Designing a nanobody against a bdelloid VCBS repeat-containing protein

A loop phenylalanine, approached by several nanobody side chains at once, marked the binding site on the target, a VCBS repeat-containing protein from Bdelloidea. All structures and binding outcomes here were predicted by computer, and none was measured in an experiment.

Target sequence, possibly a single domain: MVAVHLNPGNNTFNAETLYSTGSDPRSIAVVDVNGDNKPDIVVANTGSNNVGIFLNTGTGTFSAQTTYPVGSDPYSVAVVDVNSDNKPDIIVANLSDNTVGVLLHC

Starting nanobody, numbered sequentially rather than by an antibody scheme: EVQLVESGGGLVQPGGSLRLSCTASGMSSHFIMMGWYRQAPGNQRELAATIDSHGGTMYADSVKGRFTISRDKNTVYLQMNSLKPEDTAVYYCHLVTFSSSSSLAIYWGQGTQVTVSS

The predicted pose of the binder on its target:
Amino acid sequence: MVAVHLNPGNNTFNAETLYSTGSDPRSIAVVDVNGDNKPDIVVANTGSNNVGIFLNTGTGTFSAQTTYPVGSDPYSVAVVDVNSDNKPDIIVANLSDNTVGVLLHC
Amino acid sequence: EVQLVESGGGLVQPGGSLRLSCTASGMSSHFIMMGWYRQAPGNQRELAATIDSHGGTMYADSVKGRFTISRDKNTVYLQMNSLKPEDTAVYYCHLVTFSSSSSLAIYWGQGTQVTVSS
């Protein structure tokens, strides 16, 4: 979904752009996931049982999300290098499963 | 309705300093990140600095060590030191926040001109 909001031309301009997430997004991490030194967005889509990744295009806009299935009711995401490959990995706490998922950067 | 109010900017000599601010109002949910993108004439808009809701920061390589982003509630500040002519651009406040239960929204400020010239 994309919306353009044109402000009146006499002072403040506020443009709005919308990006679809999965259902009930709860937790967000802001991190460079693809090595381009731009802040990307990782979201826990609690209602859709997946993690969404929005890649920053470099100009402050984002790609459509790419989703990765995880356990039930993902509630929290964190980004850390868990396998010592010097690349960020995504850790997800799954509330209903009482589990932790790991999405390894290949 | 979300609104971003920017202030600061202006003309400064090389080596000088400026401080930009951006205040967000009307948000109904968590902000995800705020910061500045800048656009010089003839160029694409590019990242200058961002700060997320947990205090994490990210800077373009070209400004590291000279710019510092900080946050006080719904206001973010960009302290720009050791300014160079290459920093001349319009600086746009950038806000990412939740818009509804299934969308993210991006908002842009009106832009603040920074000119570094002798």
């Amino acid at each position: 979904m994309v919306a353009v909001h044109l402000n009146p031309g006499n002072n403040t301009f506020n443009a709005e752009t919308l990006y679809s997430t999965g259902s009930d997004p709860r937790s967000i991490a802001v991190v460079d996931v693809n090595g381009d030194n731009k802040p990307d967005i990782v979201v826990a889509n609690t209602g859709s049982n997946n993690v969404g990744i929005f890649l920053n295009t470099g100009t402050g806009t984002f790609s459509a999300q790419t989703t990765y299935p995880v356990g039930s009711d993902p509630y929290s995401v964190a980004v850390v290098d868990v396998n010592s490959d010097n690349k960020p990995d995504i850790i997800v706490a799954n509330l209903s499963d009482n589990t932790v998922g790991v999405l390894l950067h290949c | 309705e979300v609104q971003l109010v920017e202030s600061g900017g202006g003309l400064v000599q090389p080596g000088g300093s400026l401080r930009l601010s951006c205040t967000a109002s009307g948000m109904s949910s968590h902000f995800i990140m705020m910061g500045w993108y800048r656009q010089a004439p003839g160029n694409q808009r590019e990242l200058a600095a961002t700060i997320d809701s947990h205090g994490g920061t990210m800077y373009a390589d070209s400004v590291k060590g000279r710019f510092t982003i900080s946050r006080d509630k719904n206001t973010v500040y960009l302290q720009m030191n050791s300014l160079k002519p290459e920093d001349t651009a319009v600086y746009y406040c950038h806000l990412v926040t939740f818009s509804s239960s299934s969308s993210l929204a991006i908002y842009w400020g009106q832009g603040t001109q920074v000119t570094v010239s002798s």

That phenylalanine, target F62, touched binder M33, V96 and I106. The binder's CDR3 loop ran alongside a target strand and the loop after it, pairing backbones with target T17, Y19, T21 and D24. CDR1 and CDR2 covered target I28, V30 and P39, while the framework met target T59 and G60. Each variant was made from the best design so far and compared with it.

1. With F31L, S101T and S102H, predicted binding was essentially unchanged. Binder position 31 had no stable contact before or after. T101 lost serine's backbone hydrogen bond to target D24, while H102 kept the bonds to target T21, which used the binder's main chain and so need not depend on serine. The starting design was retained.

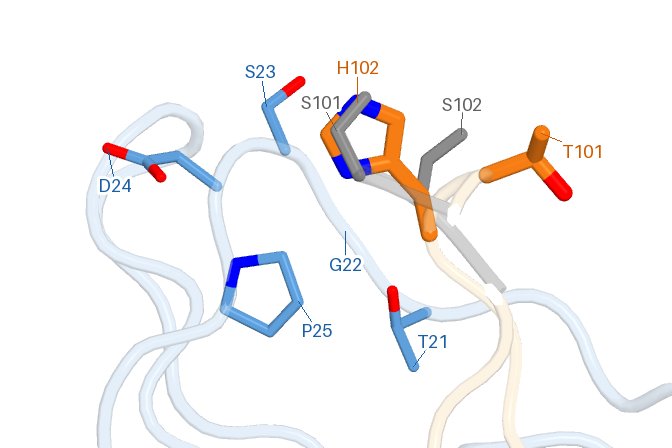
S102H and S101T near target T21 to P25, with old side chains gray, new ones orange and target residues blue. These views use one predicted model apiece and draw its polar contacts as dashes; some don't hold up in repeat predictions, and the text doesn't count them.

2. F98L and S102Y left predicted binding about the same. The smaller leucine still reached target P25 and I28, suggesting that this patch did not require an aromatic ring. Tyrosine added contacts with target D24 and P25, but the pair brought no net benefit and was not kept.

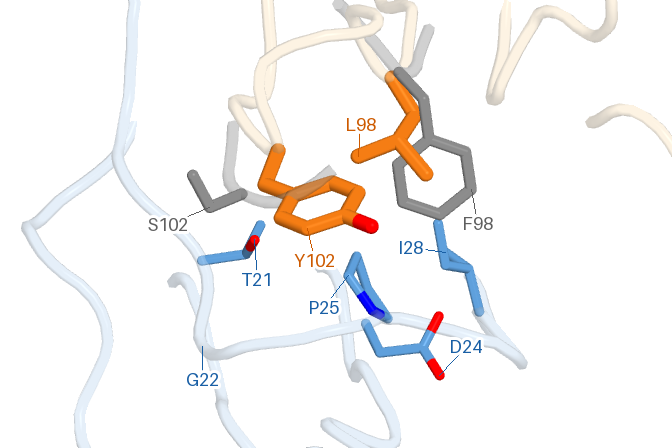
S102Y and F98L beside target T21, D24, P25 and I28.

3. S102E and L104Y greatly reduced predicted binding. The variant could not be placed reliably on the target, so its contacts were unknown. Binder L104 had rested against target T21, I41 and F54, a largely hydrophobic patch where a bulky, polar-tipped tyrosine may have fitted poorly. The glutamate's effect could not be separated.

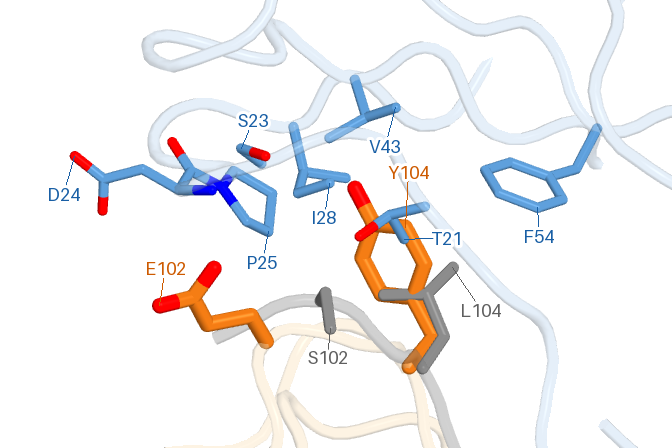
L104Y and S102E, overlaid on the earlier pose, near target T21, D24, V43 and F54.

4. After H94L and F98A, predicted binding fell sharply, and no dependable complex emerged. Leucine could not supply the side-chain hydrogen bond that binder H94 had made to the backbone of target G60. Alanine was probably too short to cover target P25 and I28. Either loss might have been responsible.

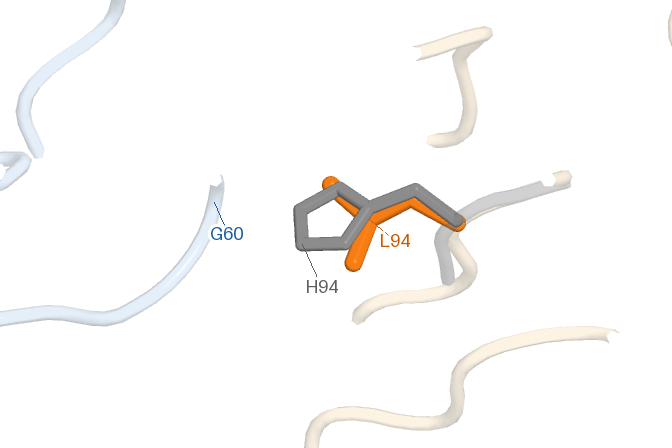
H94L, superimposed on the earlier pose, beside target G60.

5. V96I with S103D reduced predicted binding and left the binder's position uncertain. Binder V96 had touched target F62, and the backbone of binder S103 had bonded to target T21. An extra methyl group may have crowded the phenylalanine, or the new charge may have been unfavorable, but the contacts did not settle this.

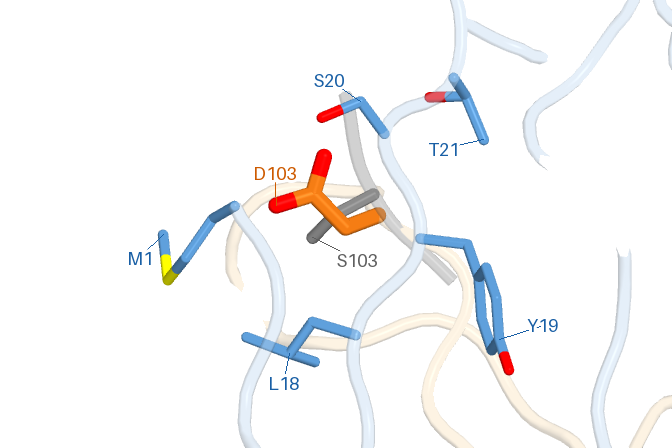
S103D alongside target L18, Y19, S20 and T21.

6. The edits S103R, L104R and A105V strongly reduced predicted binding, giving no trustworthy arrangement. Binder A105 had only grazed the target strand, whereas L104 had lain against target I41 and F54. Burying arginine's charge among such nonpolar residues is costly, a plausible cause that this variant did not isolate.

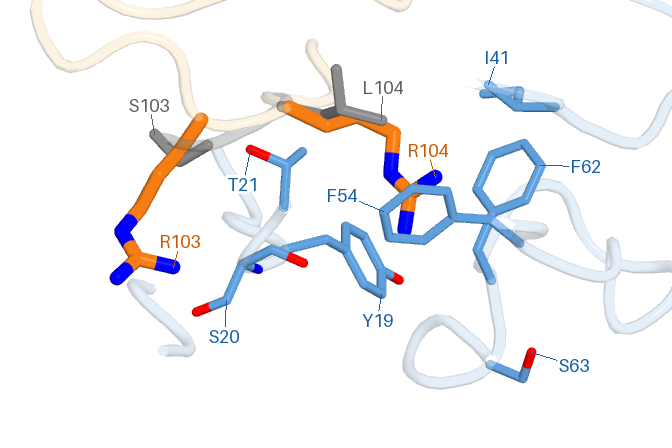
L104R and S103R, placed on the earlier pose, near target Y19, T21, I41 and F54.

7. H94Q and F98L improved predicted binding. Glutamine preserved the hydrogen bond to the backbone of target G60 without histidine's packing, and leucine maintained contact with target P25 and I28. Elsewhere, binder L47 and Y59 gained backbone bonds to target G58 and N37, while binder Y37 and D61 lost hydrogen bonds. Variant 2 had included F98L without benefit, which hinted at a role for glutamine but did not prove it. Both edits were carried forward.

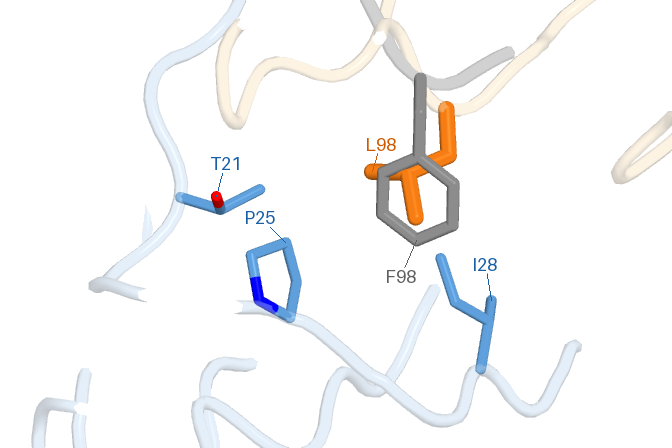
F98L next to target T21, P25 and I28.

8. Combining I32L, S102Y and A105V reduced predicted binding. Binder L32 still touched target I28, Y102 added contact with target D24, and V105 now pressed against target E16 and L18. These contacts did not explain the decline, and they showed that touching more of the target did not guarantee a better prediction.

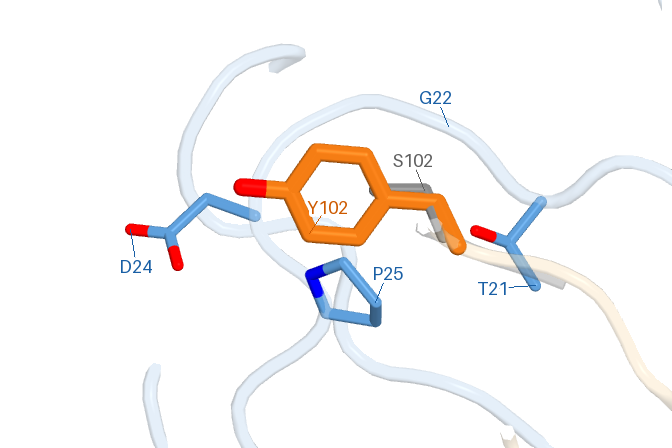
S102Y beside target T21, G22, D24 and P25.

9. V96K and L98V caused a large reduction in predicted binding, with no reliable placement. Binder V96 had sat just within reach of target I41 and F62, nonpolar neighbors poorly suited to lysine. Shortening binder L98 may also have weakened its contact with target P25 and I28.

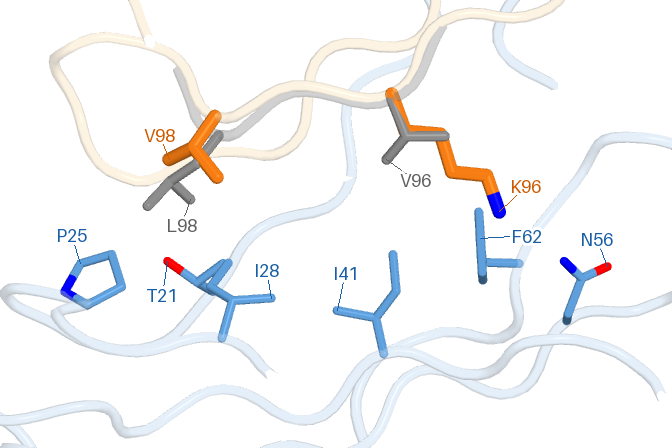
L98V and V96K, overlaid on the earlier pose, among target P25, I28, I41 and F62.

10. With M58L, S102L and L104R, predicted binding was again greatly reduced, and the complex was poorly defined. As in variant 6, arginine replaced a leucine facing target I41 and F54, strengthening the suspicion that charge was unwelcome there. Replacing binder M58 may also have disturbed its broad contact with target V31, D32, K38 and P39.

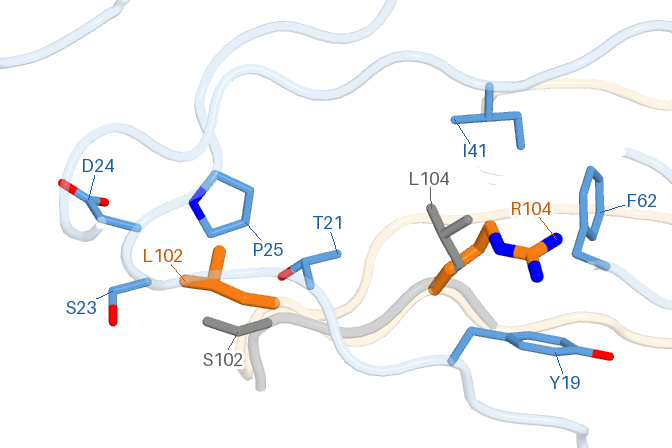
L104R and S102L, mapped onto the earlier pose, near target Y19, T21, P25 and I41.

11. T50N and L104W reduced predicted binding severely, and no convincing complex formed. Tryptophan is hydrophobic but much larger than leucine, so the space beside target I41 and F54 may have limited size as well as polarity. The more polar asparagine could also have compromised the contact between binder position 50 and target P39.

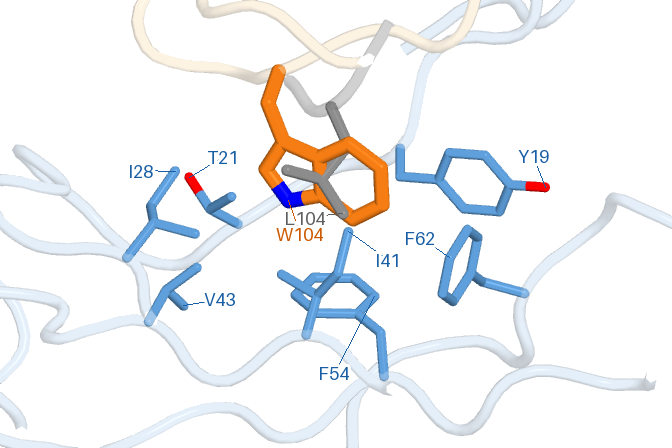
L104W among target Y19, I28, I41, V43, F54 and F62.

12. D52M, Y59H and I106S together brought a steep drop in predicted binding, leaving the new contacts undetermined. Binder I106 had lain against target T17, Y19 and F62, and a small polar serine would probably cover those aromatic rings poorly. The other edits put at risk a contact with target V30 and a backbone bond to target N37.

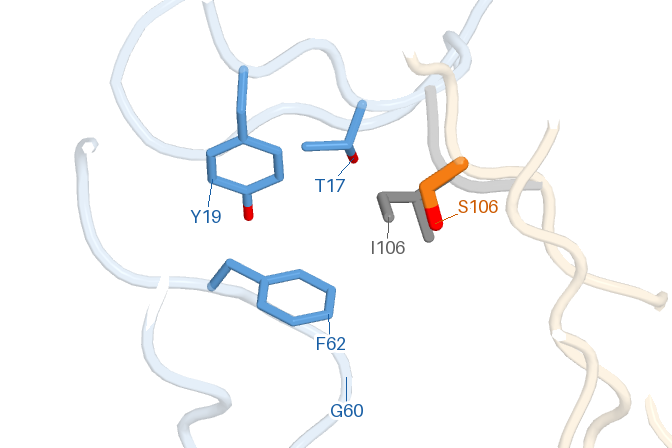
I106S, set on the earlier pose, near target T17, Y19, G60 and F62.

13. For S102E with L104M, predicted binding was roughly unchanged. Glutamate added contact with target S23 and a hydrogen bond to the backbone of target D24. Flexible, nonpolar methionine retained target I41 and F54 and reached Y19 and F62, although binder M33 and L47 lost some packing. The edits were not kept, but the tolerance of glutamate made L104Y the likelier cause of the loss in variant 3.

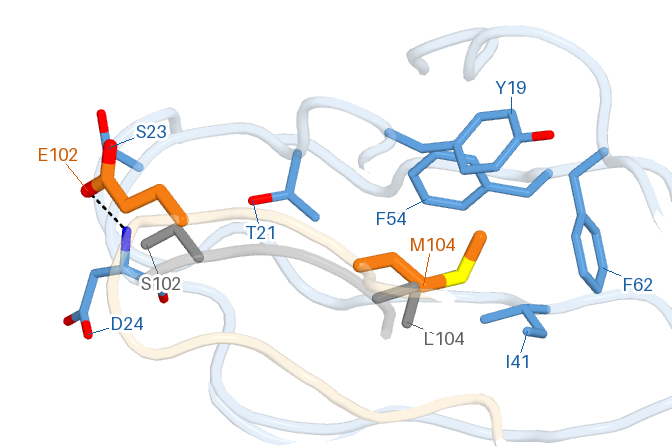
L104M and S102E with target Y19, S23, D24, I41, F54 and F62.

14. L104I and I106V yielded an improvement in predicted binding. Both positions kept their backbone bonds to the target strand. Binder I104 touched target T21 as well as I41 and F54, while V106 stayed against target Y19 and F62 but gave up packing with T17. Binder V96 also settled against target F62. Beta-branched residues favor extended strands, and this pair may have fitted more snugly while remaining hydrophobic. The variant became the best design so far.

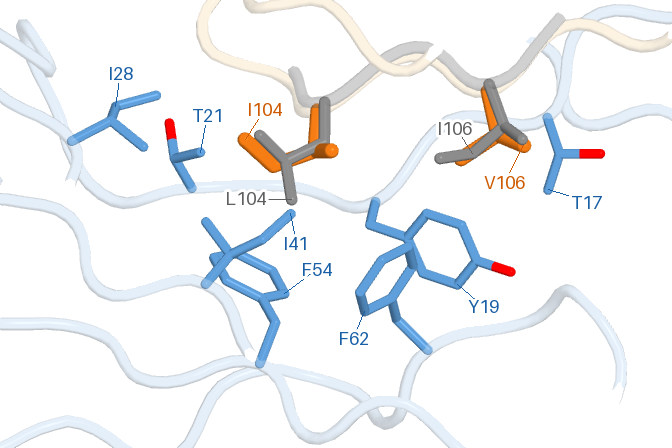
L104I and I106V facing target T17, Y19, T21, I41, F54 and F62.

15. Following D52L and V106Y, predicted binding was much reduced, and the binder had no well-defined position. Tyrosine may have been too large for the space that binder V106 occupied beside target Y19 and F62. Binder D52 had touched target V30, and although leucine might seem a natural partner for valine, its own effect remained unknown.

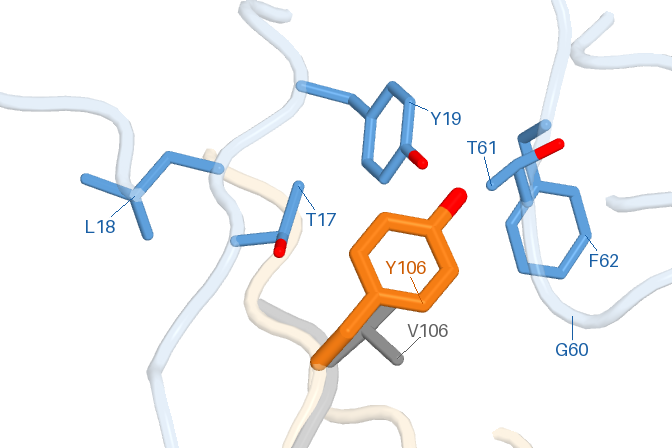
V106Y, superimposed on the earlier pose, beside target T17, Y19 and F62.

16. I32W, S102D and S103N improved predicted binding. Binder D102 kept the backbone bonds to target T21, added contact with target S23 and hydrogen-bonded to the backbone of target D24. Binder N103 reached target Y19 as well as L18. Despite its size, W32 only brushed target I28, but neighboring binder F31 now lay against target S27 and I28. A closer fit of either binder loop could have accounted for the gain, and all three edits were carried forward.

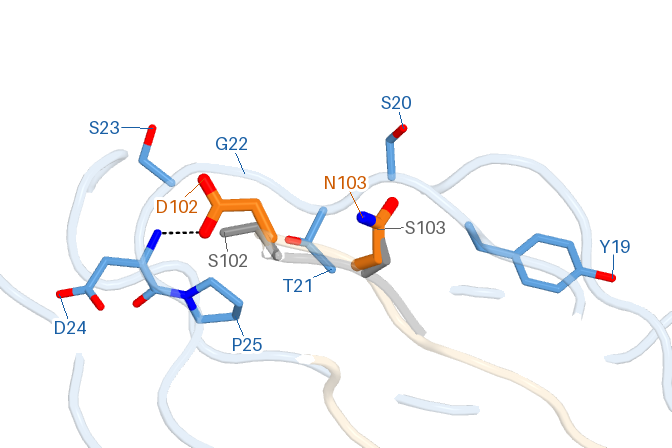
S102D and S103N along target Y19 to P25.

17. F31L, D102H and N103P sharply reduced predicted binding. Binder L31 kept its contacts and added target R26, but H102 lost target P25 and the bond to target D24. P103 no longer touched target Y19. Since histidine at 102 had been tolerated in variant 1, the rigid proline may have strained the paired strand, although losing aspartate's contacts could also have mattered.

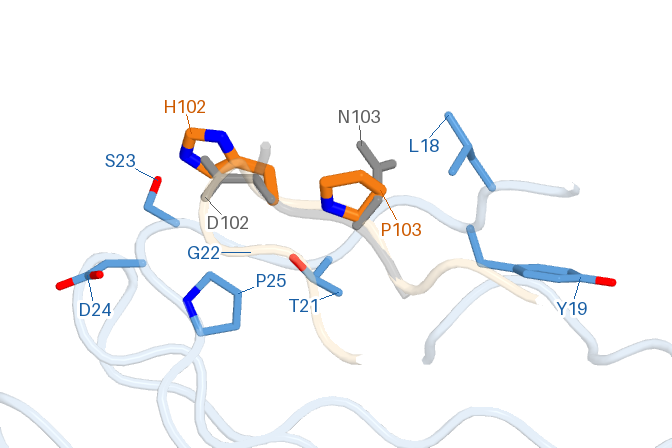
D102H and N103P near target L18, Y19, T21, D24 and P25.

18. With D52E and I104T, predicted binding was reduced by a wide margin. Binder E52 still touched target V30. T104 retained the backbone bond to target Y19 but lost the packing against target T21, V43 and F54. This suggested that strand pairing needed the support of a larger nonpolar side chain, though a cost from glutamate was not excluded.

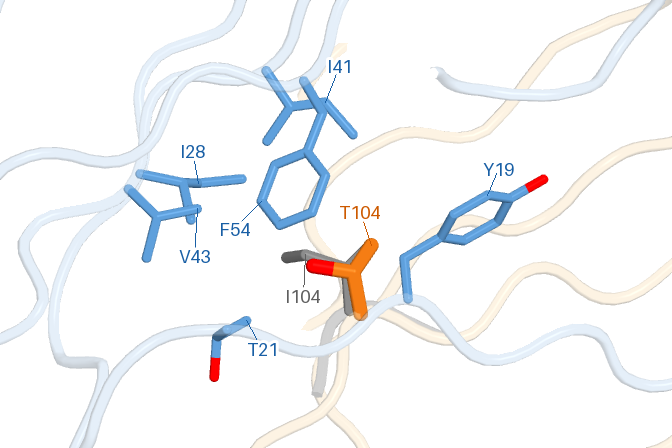
I104T opposite target Y19, T21, V43 and F54.

19. D102T, I104L and Y107D greatly reduced predicted binding. The binder shifted, and none of the edited residues held a stable contact. Binder Y107 had touched target A15 and hydrogen-bonded to target E16, whose negative charge could have repelled aspartate. Leucine had served at 104 earlier and position 102 had accepted varied residues, so Y107D was the leading, unproven suspect.

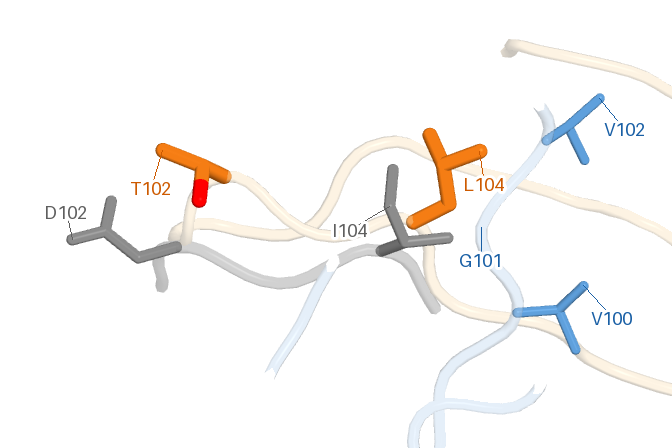
I104L and D102T near target V100, G101 and V102, with the previous binder overlaid on the new pose.

The best design overall was variant 16, carrying I32W, H94Q, F98L, S102D, S103N, L104I and I106V. Its predicted binding was greatly improved over the start, and its interface was modelled with moderate confidence.

Final sequence: EVQLVESGGGLVQPGGSLRLSCTASGMSSHFWMMGWYRQAPGNQRELAATIDSHGGTMYADSVKGRFTISRDKNTVYLQMNSLKPEDTAVYYCQLVTLSSSDNIAVYWGQGTQVTVSS

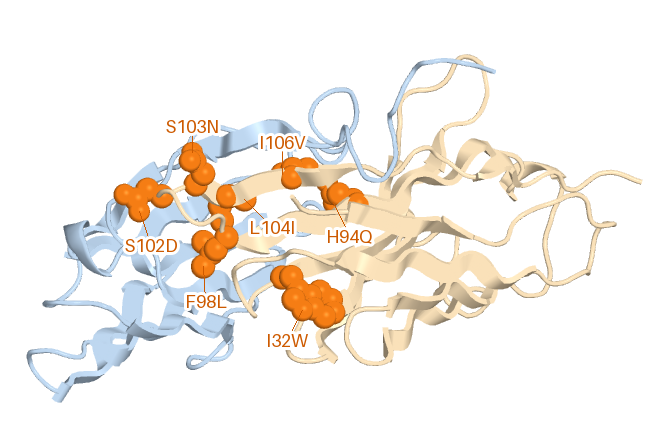
The whole final complex, with the target pale blue, the binder pale orange and side chains that differ from the start as orange spheres.

The predictions favored a CDR3 that paired its backbone with target T21, Y19 and T17 through binder positions 102, 104 and 106. Position 104 suited a medium-sized nonpolar side chain facing target I41, V43 and F54, namely isoleucine, leucine or methionine. Position 106 suited valine or isoleucine against target Y19 and F62. Position 102 was more permissive, with aspartate there and asparagine at 103 in the best combination.

Around this core, the favored binder had Q94 hydrogen-bonding to target G60, V96 beside target F62, L98 over target P25 and I28, and Y107 bonding to target E16. Binder F31 met target S27 and I28, while binder M33, T50, D52 and M58 covered the patch around target V30 and P39.

The predictions disfavored variants with charged, aromatic or small polar residues at binder position 104, serine or tyrosine at 106, or side chains shorter than leucine at 98. The same held for lysine at 96, proline at 103 and aspartate at 107. Because edits always came in groups, these preferences remained inferences, best supported at position 104.